# Mutations in a nanobody designed against a Nonomuraea excisionase family DNA binding protein

Target, an excisionase family DNA binding protein from Nonomuraea (possibly one domain of it): MTIEKLGDKLFATVPEVSRILRADERTIRKAIGEGQIPATKVGAIHRVPVAWLRGQALLNAPDIEVEVISSAA

Starting nanobody (VHH), numbered sequentially along the chain: QVQLQESGGGLVQAGGSLRLSCAASGSDVSSGLMTWYRQAPGKQREWVATMLVSGLVLYASSVEGRFTLSRDNAKNTVYLQMNSLKPEDTAVYYCNLDDRYGDYWGQGTQVTVSS

Computed backbone of the complex, before any changes:
């Protein structure tokens, strides 16, 4: 997965989240189910907001261009 | 410039505890993801735990409930408290900082758990 691809996206898949957070996909899915990682489900796919990931993981390059809806309180 | 130094490894009996430290210089431990990995001889490196910038910690299932990852920002250090150690926890433990500028690794610290 490249930073350039994530930089254009508003949502990340579980495999992408796993790579960015350096944690197993099983743990990521568990954390989604427990509400620790925000996600919506579109069909069979969990979608994690890239804005949330940016705040938690800080990508190696700061070139996510589209996203940050200001985090609300 | 960014340097990570692990410490606290050693020889311990099964059932015992150790606390590993990862002290950072040149960057803050809170500025990115802090991750512990381990590698036993002849095996692939295994993910152990990741602390997110917010402080949320994700654990591998093999260590959940026994290991606790914490952060002390004043000392610029993360700690891996390892309880109820088993021989299969024997490995070199590495810390990693992944921030907006780079991906940095320590040299590793050996943990040996005897039966």

All structures were computed, and every statement about binding is a prediction drawn from a modelled interface rather than a measurement.

## Round 1: V53K

The predicted affinity of V53K was about the same as that of the template, here the starting design. In CDR2, V53 had packed against target Q56 and L58 and formed a backbone-to-backbone hydrogen bond with Q56. Lysine kept only the Q56 packing, with no evident penalty, and was not adopted.

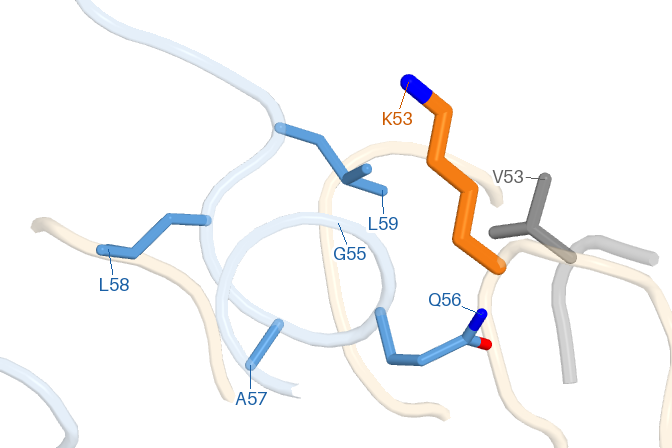
V53K beside target G55, Q56, A57, L58 and L59, with the old side chain gray, the new one orange and target residues blue. The close-ups each come from a single predicted structure, whose polar contacts are dashed; a bond that most other predictions lack is treated as absent in the text.

## Round 2: T50L+D99L

Compared with the template, T50L+D99L was predicted to reduce affinity sharply. T50 in CDR2 had hydrogen-bonded to the backbone of target L21 and R22, whereas D99 in CDR3 only grazed target L58, L59 and N60. The variant could not be placed reliably. Losing the threonine hydroxyl was a plausible cause, but neither mutation was tested alone.

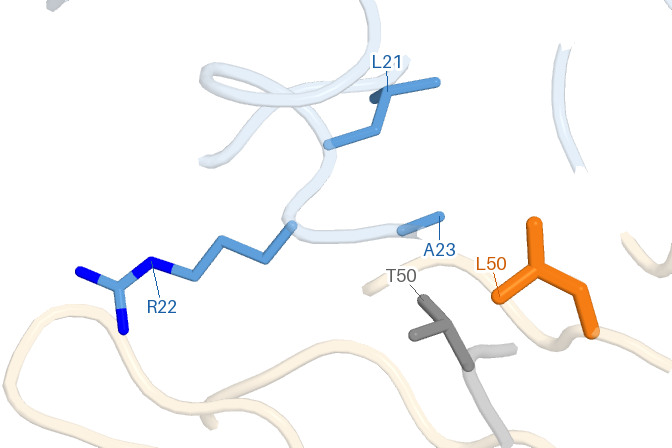
T50L with target L21, R22 and A23.

## Round 3: L33V

With L33V, binding would probably be severely compromised. L33 in CDR1 had rested against target L21 and A57, and no dependable binding mode emerged for valine. Although also hydrophobic, valine is shorter and may have failed to reach this nonpolar patch.

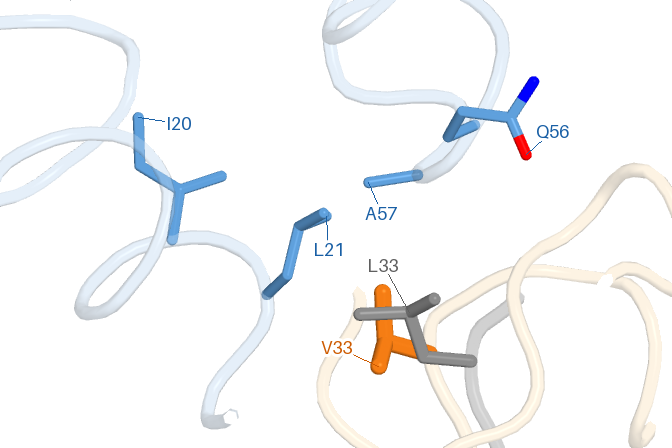
L33V with target I20, L21, Q56 and A57.

## Round 4: G32R

In terms of predicted binding, G32R made the binder superior to the template. G32 in CDR1 had no persistent target contact, whereas arginine packed against target L58, in a loop. The pose shifted, and binder L33 gained packing on target R22. The long side chain probably helped by supplying contact surface, as no salt bridge appeared. G32R was carried forward.

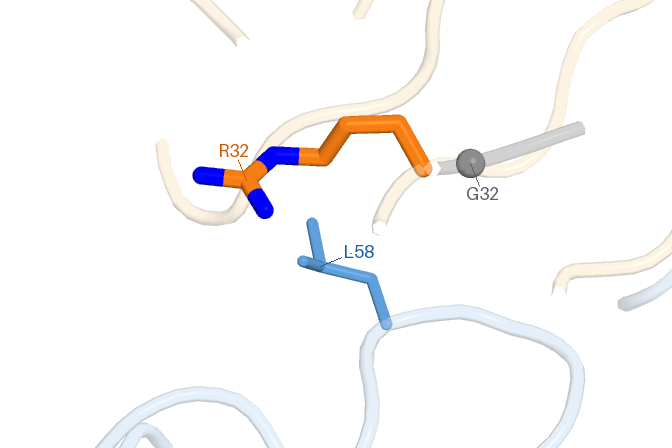
G32R with target L58.

## Round 5: T35A

Variant T35A had far lower predicted affinity than the template. T35 in CDR1 had packed against target R22, and alanine made no lasting contact. Binder L33 also lost its packing on R22, and framework Y37 its hydrogen bond to it. A hydrogen bond gained between binder S61 and target R26 did not compensate. Threonine thus appeared to support a wider network around R22.

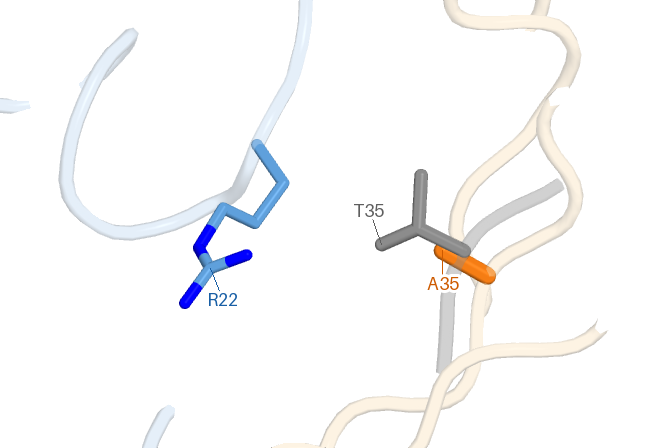
T35A with target R22.

## Round 6: V53F+G102F

Predicted affinity for V53F+G102F was greatly diminished relative to the template. Binder V53 had packed against target Q56 in this template. Phenylalanine extended the packing to A57 and L58 and made a backbone-to-backbone hydrogen bond with Q56. Position 102 in CDR3 had no stable target contact before or after. The contacts did not explain the loss, which could not be assigned to either mutation.

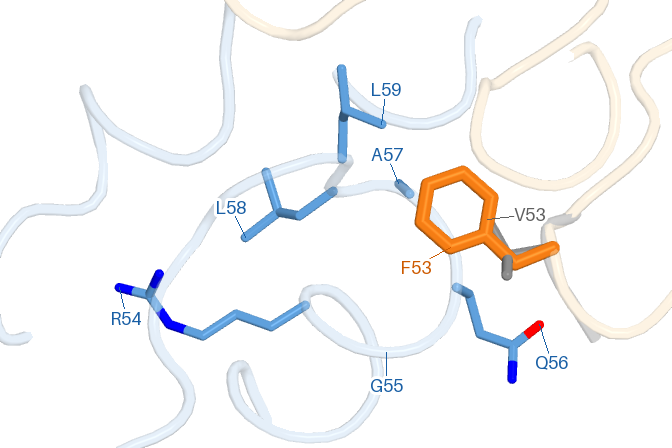
V53F with target R54, G55, Q56, A57, L58 and L59.

## Round 7: L56M

L56M was predicted to preserve the affinity of the template. Both leucine and methionine at this CDR2 position packed against target Q36, as suited an exchange of similarly sized hydrophobic residues. Binder S31 and R100 gained packing on target L59 and P62, respectively, without evident benefit. The template was unchanged.

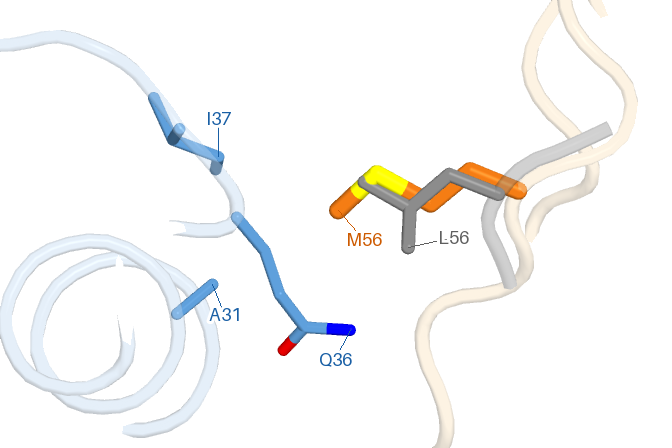
L56M with target A31, Q36 and I37.

## Round 8: L33A

With L33A, binding would probably be badly impaired. Binder L33 had packed against target L21 and R22, and the alanine variant could not be positioned with confidence. Together with L33V, this suggested that the site needed the reach of leucine, and that a smaller hydrophobic residue was insufficient.

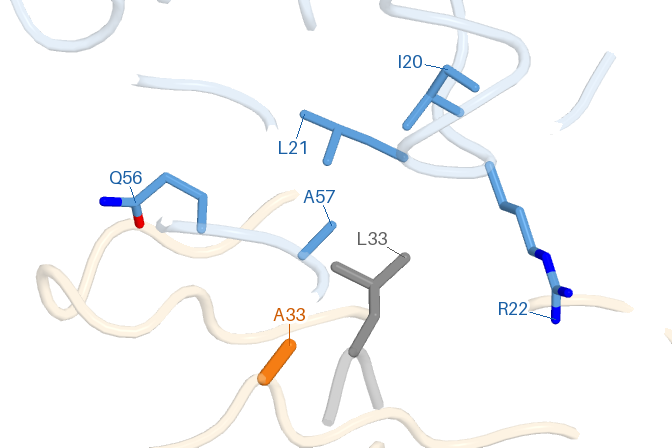
L33A with target I20, L21, R22, Q56 and A57.

## Round 9: L56H

L56H presumably made the binder far inferior to the template in binding the target. Histidine lost the packing of binder L56 on target Q36 and found no stable replacement. The pose shifted, and binder L52 lost its packing on target Q56. A rigid, polar ring seemed to fit poorly where leucine and methionine had both been accommodated.

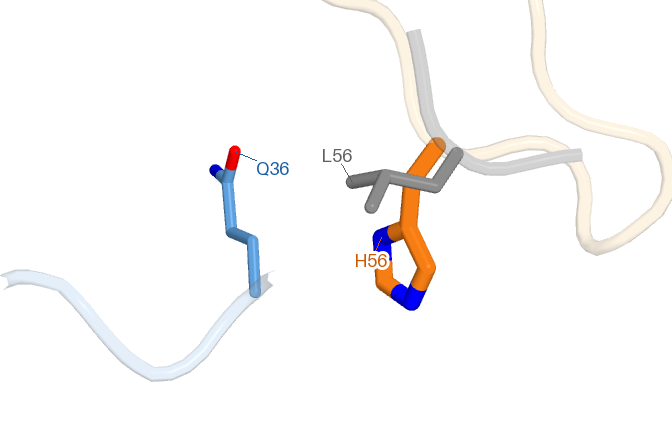
L56H with target Q36.

## Round 10: N96W

The modelled affinity of variant N96W was much lower than that of the template. N96 in CDR3 had only brushed target R22, whereas tryptophan packed against it. The added contact did not account for the loss, although a large indole might have crowded the binder residues already surrounding this arginine.

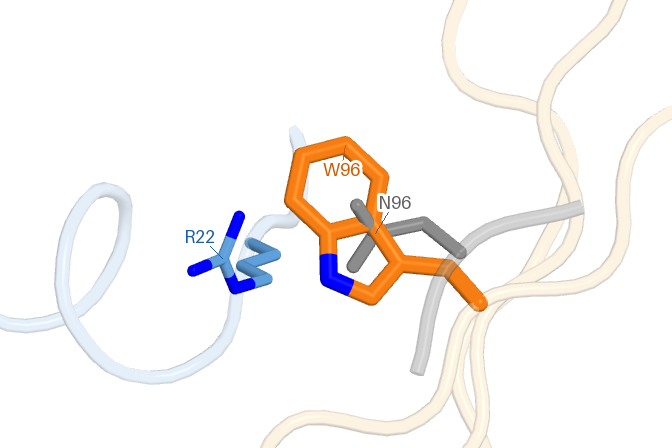
N96W with target R22.

## Round 11: S31R

S31R essentially retained the predicted affinity of the template. Serine and arginine at this CDR1 position both made only marginal contact with target L58. Unlike the arginine at neighbouring position 32, this one added no firm packing, and it was not kept.

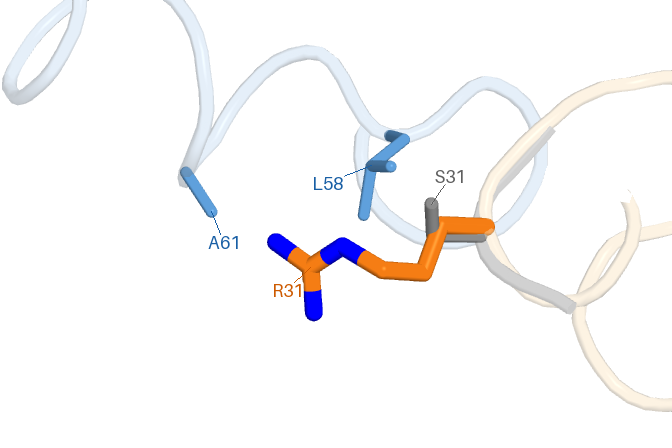
S31R with target L58 and A61.

## Round 12: L52F

Compared with the template, L52F was predicted to weaken binding greatly. L52 in CDR2 had packed against target L21, W52 and Q56, all in helices. No reliable complex was obtained with phenylalanine, whose ring may have been too bulky for the space between them.

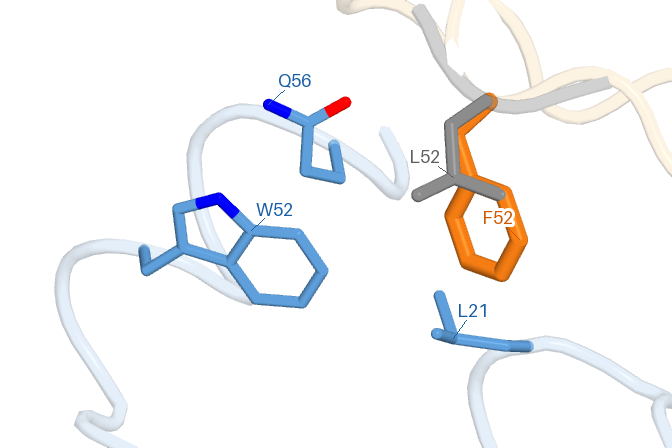
L52F laid onto the template's pose, with target L21, W52 and Q56.

## Round 13: Y101W

With Y101W, binding would probably be little affected. Y101 in CDR3 had skimmed target V66 and I69, and tryptophan made similarly faint contact with target S71. Neither aromatic residue appeared to contribute much near the target's C-terminus, and the template stood.

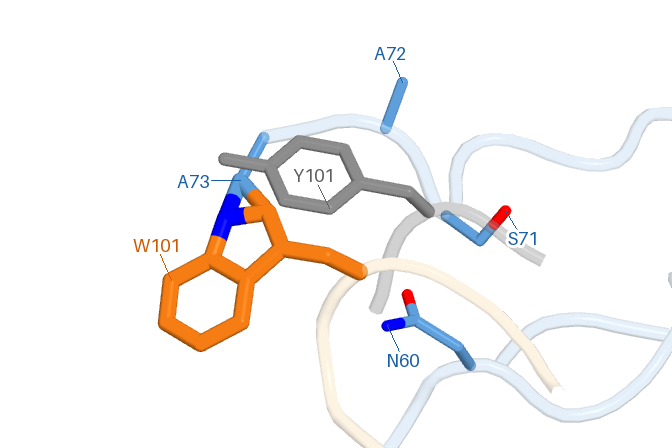
Y101W with target N60, S71, A72 and A73.

## Round 14: L52T

In predicted binding, L52T made the binder superior to the template. Threonine gave up the packing of leucine on target L21 and W52, but kept that on Q56 and added a hydrogen bond to it. Binder L56 gained packing on target W52, while binder S54 lost its backbone hydrogen bond to Q56. Taken with L52F, this suggested that a compact residue able to hydrogen-bond suited the site better than added bulk. L52T joined G32R in the template.

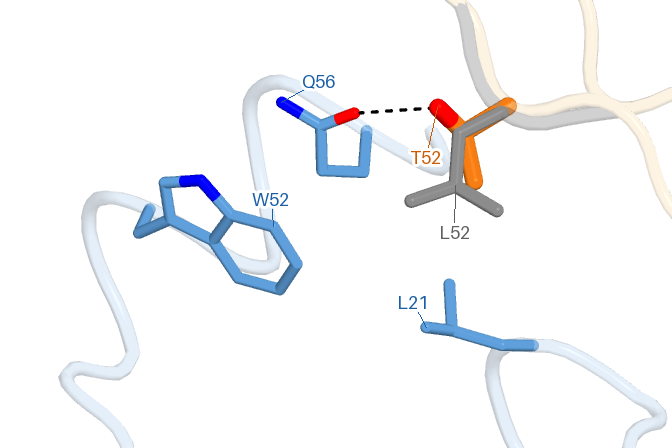
L52T with target L21, W52 and Q56.

## Round 15: L56P

Variant L56P had lower predicted affinity than the template. Like leucine, proline packed against target Q36 and W52. Binder T52 also gained packing on target L21, and the backbones of binder S54 and G55 gained hydrogen bonds to target Q56. These contacts did not explain the decline, though proline may have strained the CDR2 backbone.

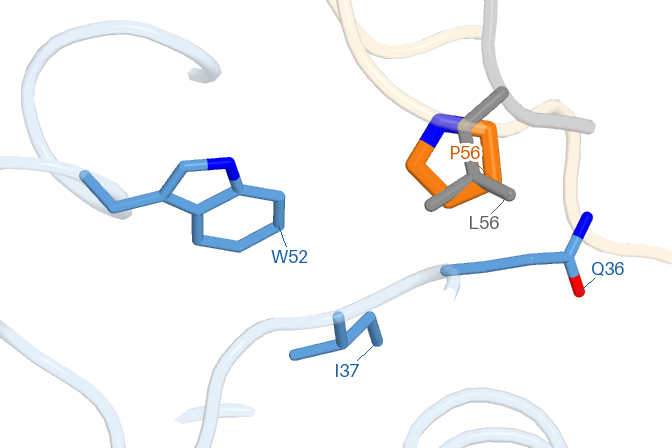
L56P with target Q36, I37 and W52.

## Round 16: L56M

On the template now containing T52, L56M again left predicted affinity about level. Methionine kept the packing of leucine on target Q36 and W52 and also reached I37, while binder D103 gained packing on target R22. The two flexible, nonpolar residues appeared interchangeable here, and leucine was retained.

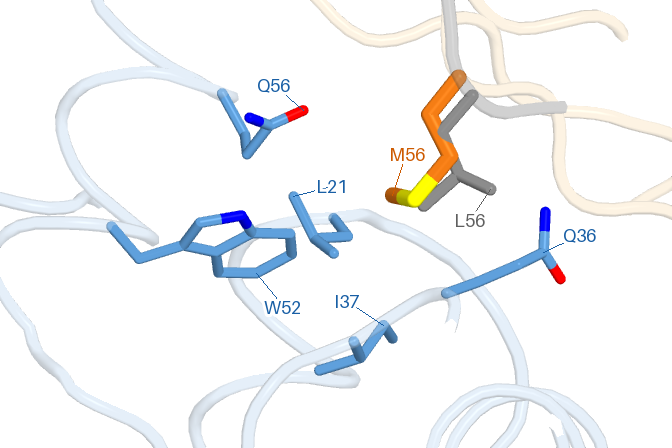
L56M with target L21, Q36, I37, W52 and Q56.

## Round 17: V53K+D99E

Compared with the template, V53K+D99E was predicted to enhance affinity. Lysine kept the packing and backbone-to-backbone hydrogen bond that binder V53 had made with target Q56. It added packing on target G55, A57 and L58 and a hydrogen bond to the backbone of target R54, plausibly reaching a carbonyl near the helix end.

Binder D99 had grazed target L58 and L59, and glutamate grazed only L58, on which binder R32 regained packing. V53K alone had been neutral on the starting design, so the gain could have reflected D99E, the altered template or their combination. Both mutations were carried forward.

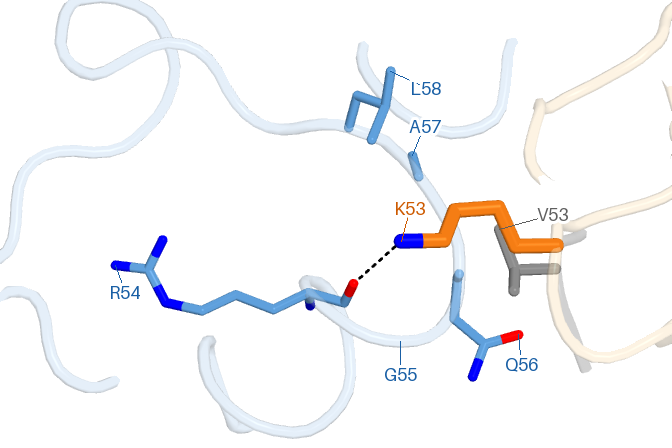
V53K with target R54, G55, Q56, A57 and L58.

## Final design and preferences of the target

The best design carried G32R+L52T+V53K+D99E. Its modelled interface was confident, and its predicted binding was far better than that of the starting design.

Final sequence: QVQLQESGGGLVQAGGSLRLSCAASGSDVSSRLMTWYRQAPGKQREWVATMTKSGLVLYASSVEGRFTLSRDNAKNTVYLQMNSLKPEDTAVYYCNLDERYGDYWGQGTQVTVSS

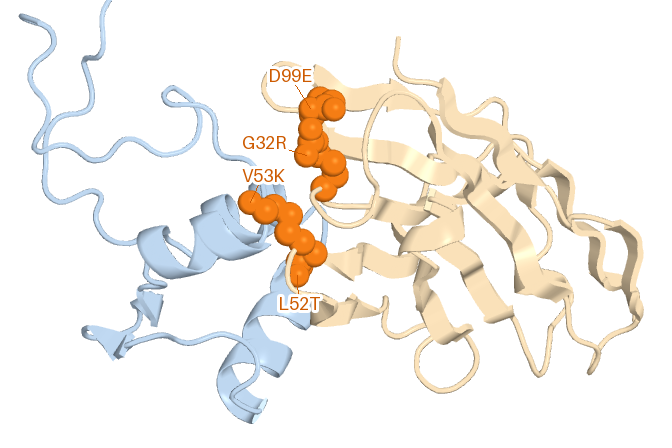
The whole final complex, with the target pale blue, the binder pale orange and side chains that differ from the start as orange spheres.

The predictions favored an intact network around target R22. Binder D98 and D103 supplied salt bridges to it, Y37 a hydrogen bond, and L33 and T35 packing. Framework W47 hydrogen-bonded to its backbone and lay across target R22, A23, D24 and T27. Nearby, the binder's T50 hydrogen-bonded to the backbone of target L21, its L58 packed against target A23 and T27, and its E64 paired with target K30. Of these binder residues, only L33 and T35 were mutated individually, and shortening either was strongly disfavored.

Around target Q56, the predictions favored a small hydroxyl-bearing residue at binder position 52, with binder S54 providing another hydrogen bond. They also favored arginine at binder position 32, against target L58, and leucine or methionine at position 56, against target Q36 and W52. Lysine at binder position 53 was favored only alongside E99 in the later template.

The changes to avoid, by these predictions, were valine or alanine at binder position 33, alanine at 35, phenylalanine at 52, histidine or proline at 56 and tryptophan at 96, along with the pairs T50L+D99L and V53F+G102F. Larger side chains at the peripheral positions 31 and 101 offered no predicted gain, and additional contacts alone were an unreliable guide to predicted affinity.